# Designing a nanobody against a Parcubacteria four-helix bundle

The target is a 102-residue four-helix bundle protein from the Parcubacteria group, possibly one domain of a longer chain. Its site combines a helical surface, carrying both hydrophobic and charged side chains, with a loop near the C-terminus.

Target sequence: MRRYSLGVKIDSLFADIIELISMAQFSAKEERPQTLARAITKNDCLKSMLYVLFELKGIEEKHFLELAQKIEEIGRILYGWKNQAGKPFDFTQGKQNRPKSE

Starting nanobody, 120 residues: QVQLQESGGGLVQPGGSLRLSCAASGLTGGYYRYSWYRQAPGKERELVATTNNFSGDTQYADSVKGRFTISRDNAKNTVSLQMNSLKPEDTAVYYCNLREYDYDTETDYWGQGTQVTVSS

The predicted pose of the binder on its target:
């Protein structure tokens, strides 16, 4: 029962992340960083729930490690994309746009 | 360790086309930004086109918009630059750049460059 409840929550978090990524792809560039921050929060929650499922013996170590690796990869992608989304490039100097004084 | 291998440069007449390719190896996953830079003799290196490995976003220098197209093949870890309607002003050494993002750190990798010469 607890294993099933955690599994349903994990599936729900994964679906939420997919939805937020899709929204970020089609949203206005000004809103994209906030949408990606929400996805990052959900991915952190998913990671925590996966650890709880593992501690409760609800998933075998092999599958836990595979999912944990994928969640970490998703986190790196979301974090990198969020950091880029609010910074348009400045082609006049061949660098990403920065605060004045560049 | 990330390594970049460029190909596709050469000599072409004005109005001609070339396709540059850059193959990346040693990637560890995560968010990457692929860029093509160019440097003409006596000039500073300038950004020509850029994209990333995740979204479909692309950006171009004004001088190449409508003529150049950057594309990627994530399965092969390859980025390409299709250059159409080439002009003598496009003559330069073209460099592939990959910027790897690991949370709060950014690391740049560069190819050796490939010569593009547009001459009548």
């Amino acid at each position: 029962m607890r294993r099933y409840s955690l599994g349903v929550k994990i599936d729900s978090l994964f679906a939420d992340i997919i939805e937020l990524i899709s929204m970020a792809q089609f949203s206005a560039k000004e809103e994209r960083p906030q949408t990606l921050a929400r996805a990052i929060t959900k991915n952190d929650c998913l990671k925590s729930m996966l650890y709880v499922l593992f501690e409760l013996k609800g998933i075998e170590e092999k599958h836990f490690l595979e999912l944990a690796q994928k969640i970490e990869e998703i986190g790196r992608i979301l974090y990198g994309w969020k950091n880029q989304a609010g910074k348009p490039f400045d082609f006049t100097q061949g660098k990403q746009n920065r605060p004045k004084s560049e | 360790q990330v390594q970049l291998q460029e190909s596709g440069g050469g000599l072409v007449q004005p109005g001609g086309s070339l396709r540059l390719s850059c193959a990346a190896s040693g990637l560890t996953g995560g968010y990457y930004r692929y860029s093509w830079y160019r440097q003409a003799p006596g000039k500073e290196r300038e950004l020509v086109a850029t994209t990333n490995n995740f979204s479909g976003d692309t950006q171009y220098a004004d001088s190449v918009k409508g003529r150049f197209t950057i594309s990627r093949d994530n399965a092969k870890n390859t980025v390409s630059l299709q250059m159409n309607s080439l002009k003598p002003e496009d003559t330069a050494v073209y460099y592939c750049n990959l910027r790897e993002y690991d949370y709060d750190t950014e690391t740049d990798y560069w190819g050796q460059g490939t010569q593009v010469t547009v001459s009548s």

Residues are numbered sequentially along each chain, with no antibody numbering scheme. All structures and binding outcomes here come from computed predictions, not measurements. Each variant is made from, and compared with, the best design so far, called the reference.

## 1. What does Tyr101Leu do?

The binder's Tyr101, in CDR3, hydrogen-bonds to the target's Gln84 and lies against it. With leucine there, the variant is expected to be a weaker binder. No reliable pose emerges, perhaps because leucine lacks both the flat ring and the hydroxyl.

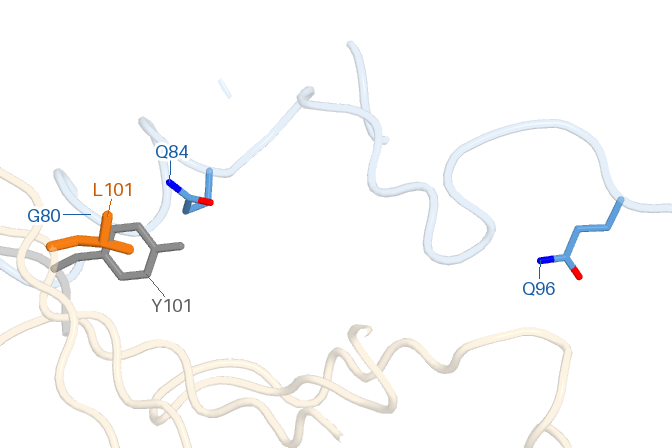
Tyr101Leu near the target's Gly80, Gln84 and Gln96, with the old side chain gray, the new one orange and target residues blue. Dashes in these pictures mark polar contacts in a single prediction; the text follows the consensus of the predictions, so the two can differ.

## 2. How does Phe54Leu fare?

Phe54, in the binder's CDR2, rests on a hydrophobic patch formed by the target's Ile21, Ile77 and Trp81. Predicted binding is about the same with leucine, so the reference stays. Leucine reaches only Trp81, but new contacts from the binder's Asp57 to Lys29 and Tyr103 to Glu72 may compensate.

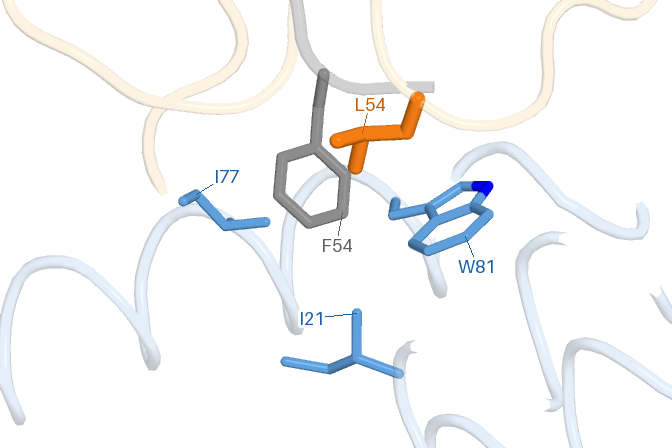
Phe54Leu with the target's Ile21, Ile77 and Trp81.

## 3. What comes of Gly29Phe?

In CDR1, the binder's Gly29 makes a backbone hydrogen bond to the target's Arg76. The variant is expected to bind about as well as the reference and is not kept. The ring meets the target's Glu73 and Ile77 while the hydrogen bond disappears, apparently an even trade.

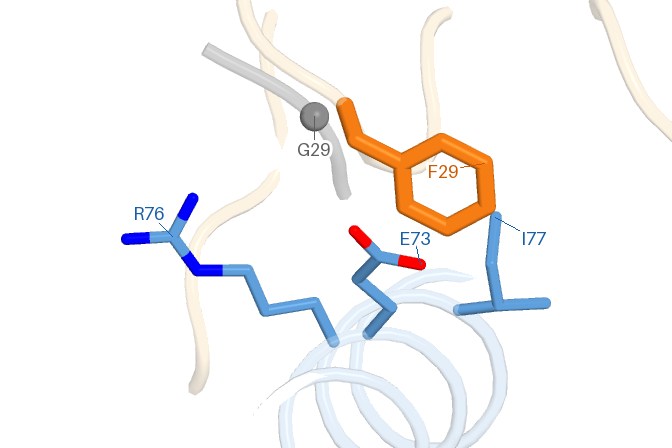
Gly29Phe with the target's Glu73, Arg76 and Ile77.

## 4. And Thr28Phe?

The neighboring binder residue, Thr28, also forms a backbone hydrogen bond with the target's Arg76. A weaker binder is expected from this mutation. Its placement is uncertain, though a bulky ring might disturb the loop's approach to the arginine.

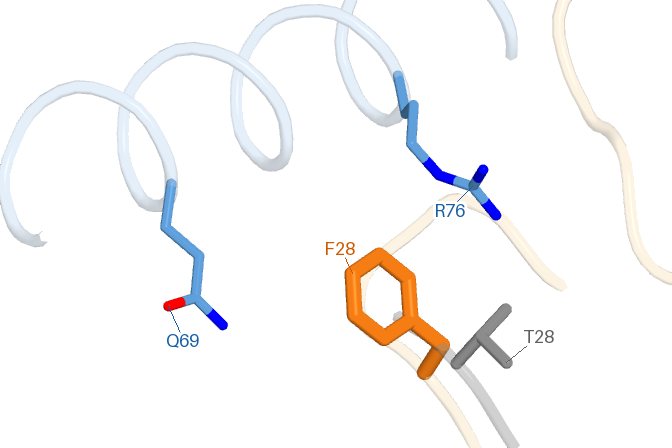
Thr28Phe with the target's Gln69 and Arg76.

## 5. What is the effect of Phe54Tyr?

This mutation adds a hydroxyl to the binder ring that sits on the target's Ile21, Ile77 and Trp81. The result is expected to be a much weaker binder, with no dependable pose. The hydrophobic patch plausibly offers the hydroxyl neither room nor a partner.

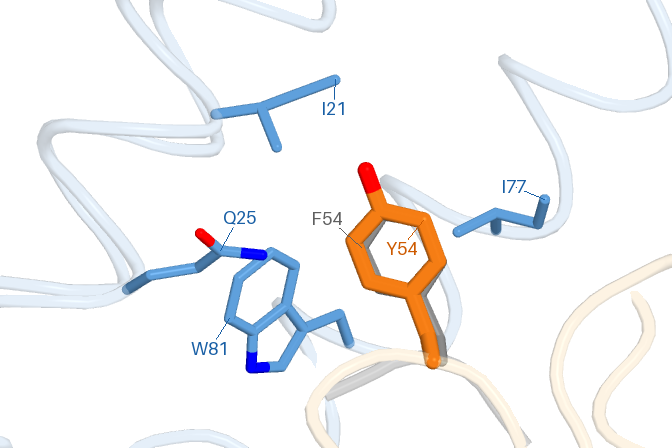
Phe54Tyr with the target's Ile21, Gln25, Ile77 and Trp81.

## 6. Where does Asp57Tyr lead?

The binder's Asp57, in CDR2, forms a salt bridge with the target's Arg32. Tyrosine is expected to make a far weaker binder. The complex cannot be modelled with confidence, but losing the charge pair and adding bulk are both likely costs.

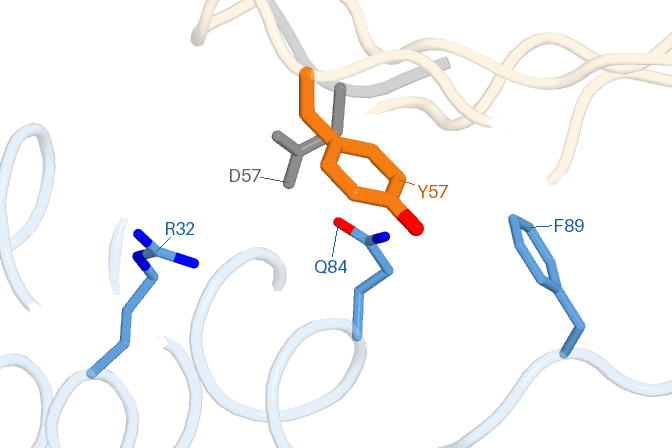
Asp57Tyr with the target's Arg32, Gln84 and Phe89.

## 7. What happens with Tyr31Leu?

Tyr31, in the binder's CDR1, lies across the target's Ile77, Gly80, Trp81 and Gln84. The leucine variant is expected to be a much weaker binder and finds no convincing pose. Glycine leaves a shallow space on a helix, which tyrosine's ring probably fills better than branched leucine.

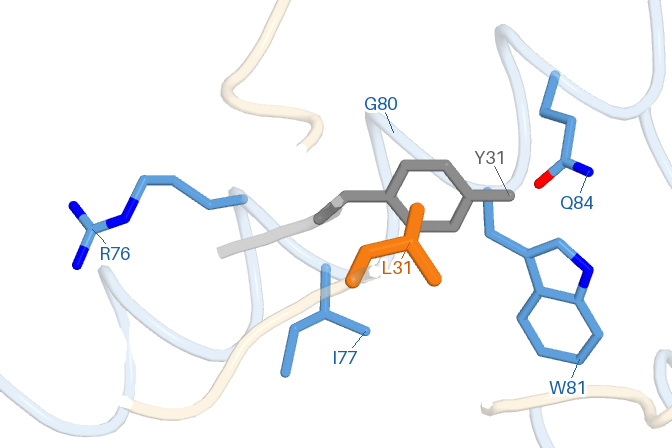
Tyr31Leu with the target's Arg76, Ile77, Gly80, Trp81 and Gln84.

## 8. How does Tyr103Arg compare?

The binder's Tyr103, in CDR3, hydrogen-bonds to the target's Glu72 and leans on Arg76 and Tyr79. This variant is expected to be a stronger binder and becomes the reference.

Arg103 lies against Tyr79 and hydrogen-bonds to it, while the binder's Asp104 loses its own bond to that tyrosine. The binder's Asp102 and Thr105 gain backbone hydrogen bonds to the target's Asn83. Arginine suits aromatic neighbors, and its flexibility may let the loop settle better on the helix.

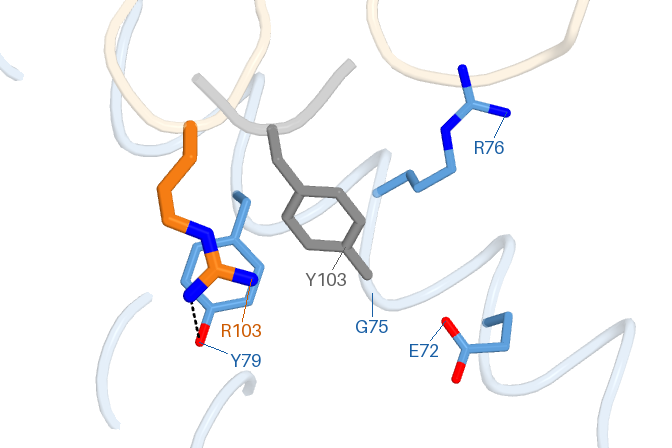
Tyr103Arg with the target's Glu72, Gly75, Arg76 and Tyr79.

## 9. What does Tyr31His do?

In the new reference, the binder's Tyr31 still covers the target's Ile77, Gly80, Trp81 and Gln84, and also hydrogen-bonds to Gln84. With histidine, a far weaker binder is expected. No pose is reliable, suggesting that a smaller, more polar ring cannot cover the same surface.

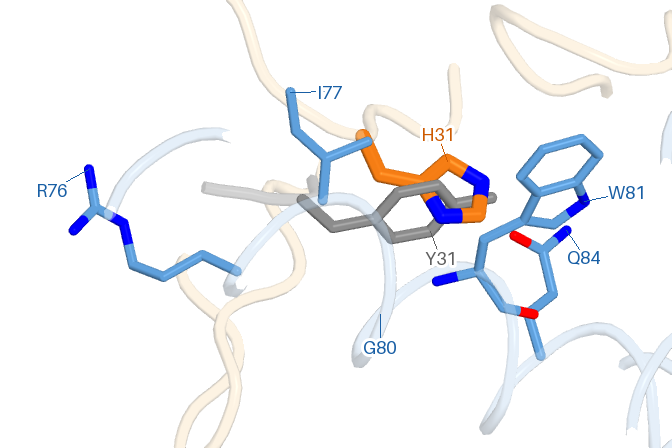
Tyr31His with the target's Arg76, Ile77, Gly80, Trp81 and Gln84.

## 10. What comes of Phe54Trp?

Tryptophan enlarges the binder ring that contacts the target's Ile21, Ile77 and Trp81. The variant is expected to be a much weaker binder, and its position is unresolved. Like tyrosine, tryptophan is bigger than phenylalanine and carries a polar group, either of which could spoil the fit.

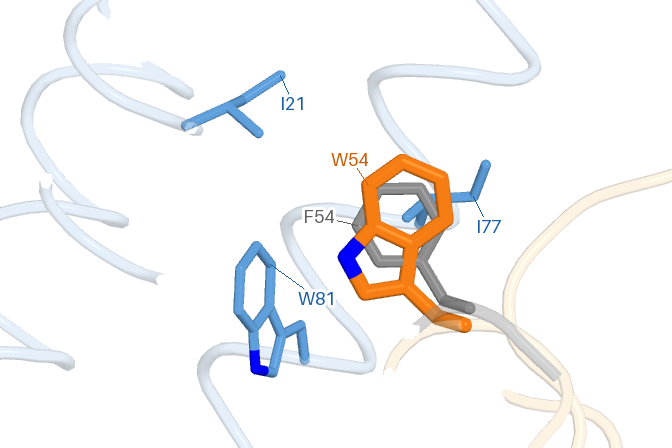
Phe54Trp with the target's Ile21, Ile77 and Trp81.

## 11. How does Phe54Leu fare alongside Arg103?

Leucine again replaces the binder's phenylalanine on the target's Ile21, Ile77 and Trp81, now in the Tyr103Arg background. Here it is expected to give a weaker binder.

Leu54 keeps only Trp81 of the three and adds a backbone hydrogen bond to the target's Gln25. The pose shifts: the binder's Arg103 gains a backbone bond to Asn83, but Asp102 and Thr105 lose theirs, and Tyr31 loses its bond to Gln84. The mutation may cost more now because it disrupts bonds that the starting design lacked.

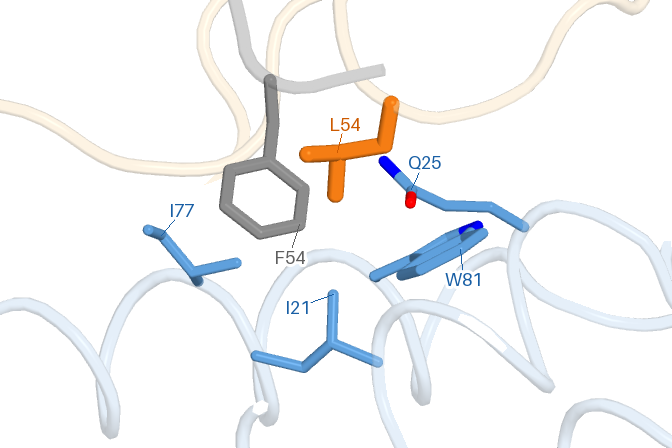
Phe54Leu with the target's Ile21, Gln25, Ile77 and Trp81.

## 12. What about Tyr31Trp?

A double ring replaces the binder's tyrosine over the target's Ile77, Gly80, Trp81 and Gln84. This is expected to be a far weaker binder, without a trustworthy pose. Since smaller and larger replacements both fare poorly, the spot seems to need tyrosine's particular shape, and perhaps its hydroxyl.

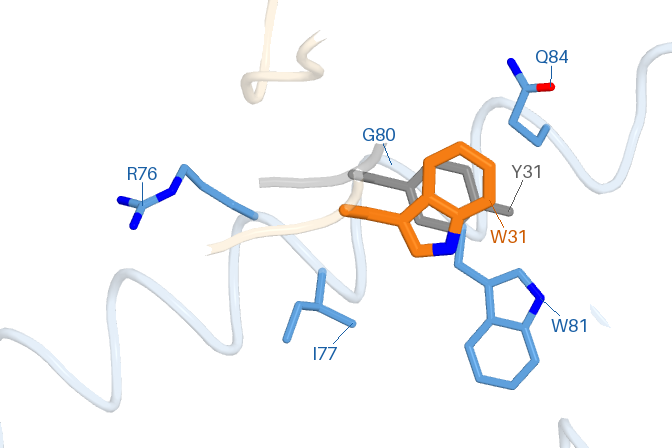
Tyr31Trp with the target's Arg76, Ile77, Gly80, Trp81 and Gln84.

## 13. What is the effect of Gly30Asp?

The binder's Gly30, in CDR1, only grazes the target's Arg76 and Ile77. Aspartate is expected to produce a much weaker binder. With no firm pose the cause is unclear, though the target's nearby Glu72 and Glu73 could repel a negative charge.

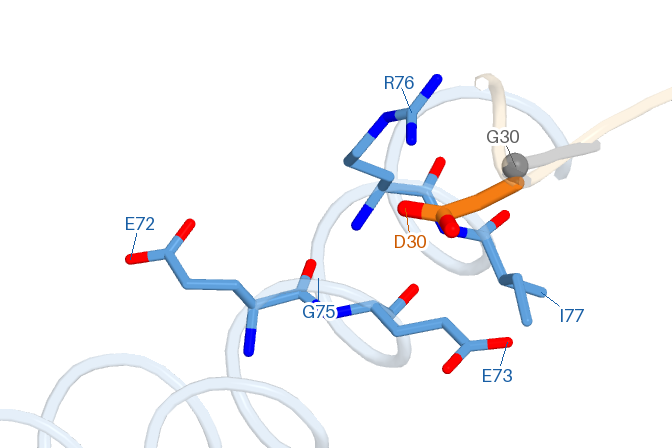
Gly30Asp laid onto the reference's pose, with the target's Glu72, Glu73, Gly75, Arg76 and Ile77.

## 14. And Gly30Tyr?

Tyrosine now replaces the same binder glycine at the edge of the target's Arg76 and Ile77. Expected binding is essentially unchanged, and the reference stands. Tyr30 touches Glu73 and Arg76, but the binder's Thr28 loses its backbone bond to Arg76. Bulk alone therefore seems an unlikely explanation for the aspartate result.

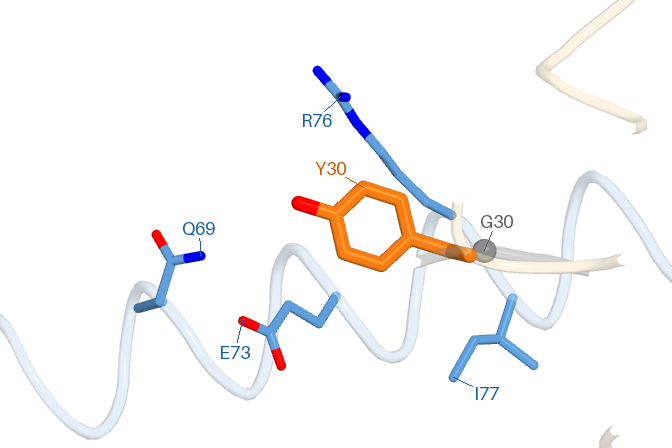
Gly30Tyr with the target's Gln69, Glu73, Arg76 and Ile77.

## 15. Where does Tyr101His lead?

In this reference, the binder's Tyr101 rests against the target's Gly80 and Gln84. The histidine variant is expected to be a far weaker binder and has no settled pose. Like leucine earlier, histidine is shorter than tyrosine and may leave this stretch of helix poorly covered.

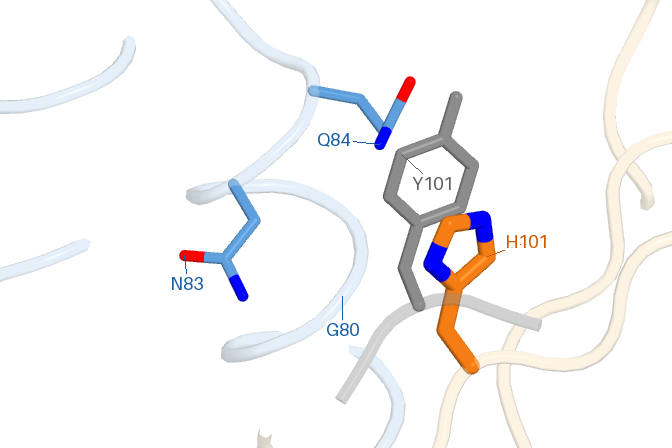
Tyr101His with the target's Gly80, Asn83 and Gln84.

## 16. What happens with Ser35Ile?

Ser35, at the end of the binder's CDR1, has no consistent contact with the target. Isoleucine is expected to make a stronger binder, and the mutation is carried forward. Ile35 reaches Phe89 in the target's loop, probably giving that ring a hydrophobic partner that the small, polar serine could not.

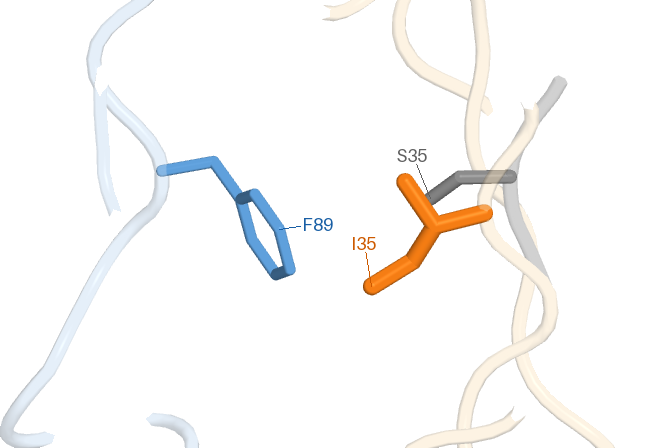
Ser35Ile with the target's Phe89.

## 17. How does Arg33Val compare?

The binder's Arg33, in CDR1, lies against the target's Gln84 and Phe89. The valine variant is expected to be a stronger binder and becomes the reference. Val33 touches only Phe89, while the binder's Ser55 regains contact with the target's Trp81. A compact, uncharged side chain may complete the hydrophobic seat for Phe89 beside Ile35.

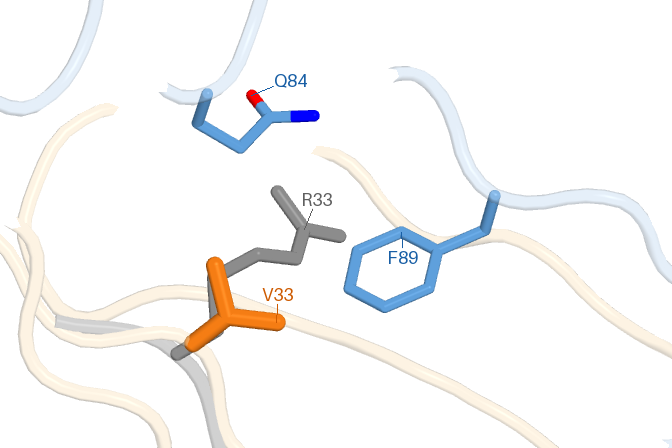
Arg33Val with the target's Gln84 and Phe89.

## What does this target want from a binder?

The best design carries Arg33Val + Ser35Ile + Tyr103Arg. It is expected to be a much stronger binder than the start, although its modelled interface is only moderately certain.

Final sequence: QVQLQESGGGLVQPGGSLRLSCAASGLTGGYYVYIWYRQAPGKERELVATTNNFSGDTQYADSVKGRFTISRDNAKNTVSLQMNSLKPEDTAVYYCNLREYDRDTETDYWGQGTQVTVSS

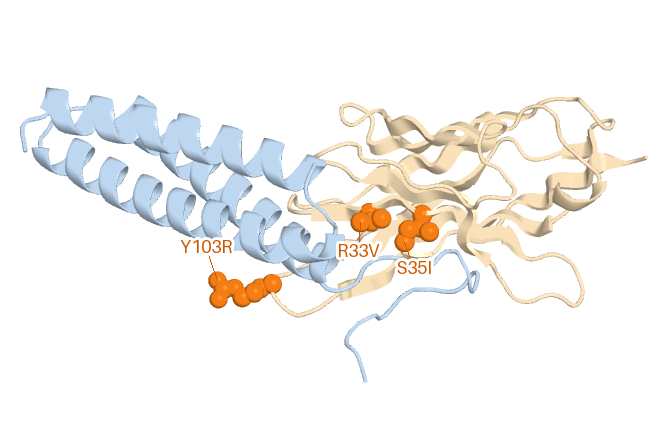
The whole final complex, with the target pale blue, the binder pale orange and side chains that differ from the start as orange spheres.

On the helices, the predictions favor binder tyrosines at 31 and 101 over the target's Gly80 and Gln84, and phenylalanine at 54 on Ile21, Ile77 and Trp81. They also favor aspartate at 57 opposite Arg32, and arginine at 103 against Tyr79. In the final model, the binder's Thr28 and Gly29 hold Arg76 through backbone bonds, Asp102 and Thr105 do likewise with Asn83, and Glu106 pairs with Lys87.

At the target's loop, the predictions favor branched hydrophobic side chains at binder positions 33 and 35. These surround Phe89 together with Leu47 and Thr50, while Leu47, Gln59 and Ala61 meet Phe91.

They disfavor resizing the rings at binder positions 31, 54 and 101, placing an aromatic residue at 28 or 57, and putting aspartate at 30. Rings at 29 or 30 add contacts but bring no predicted gain.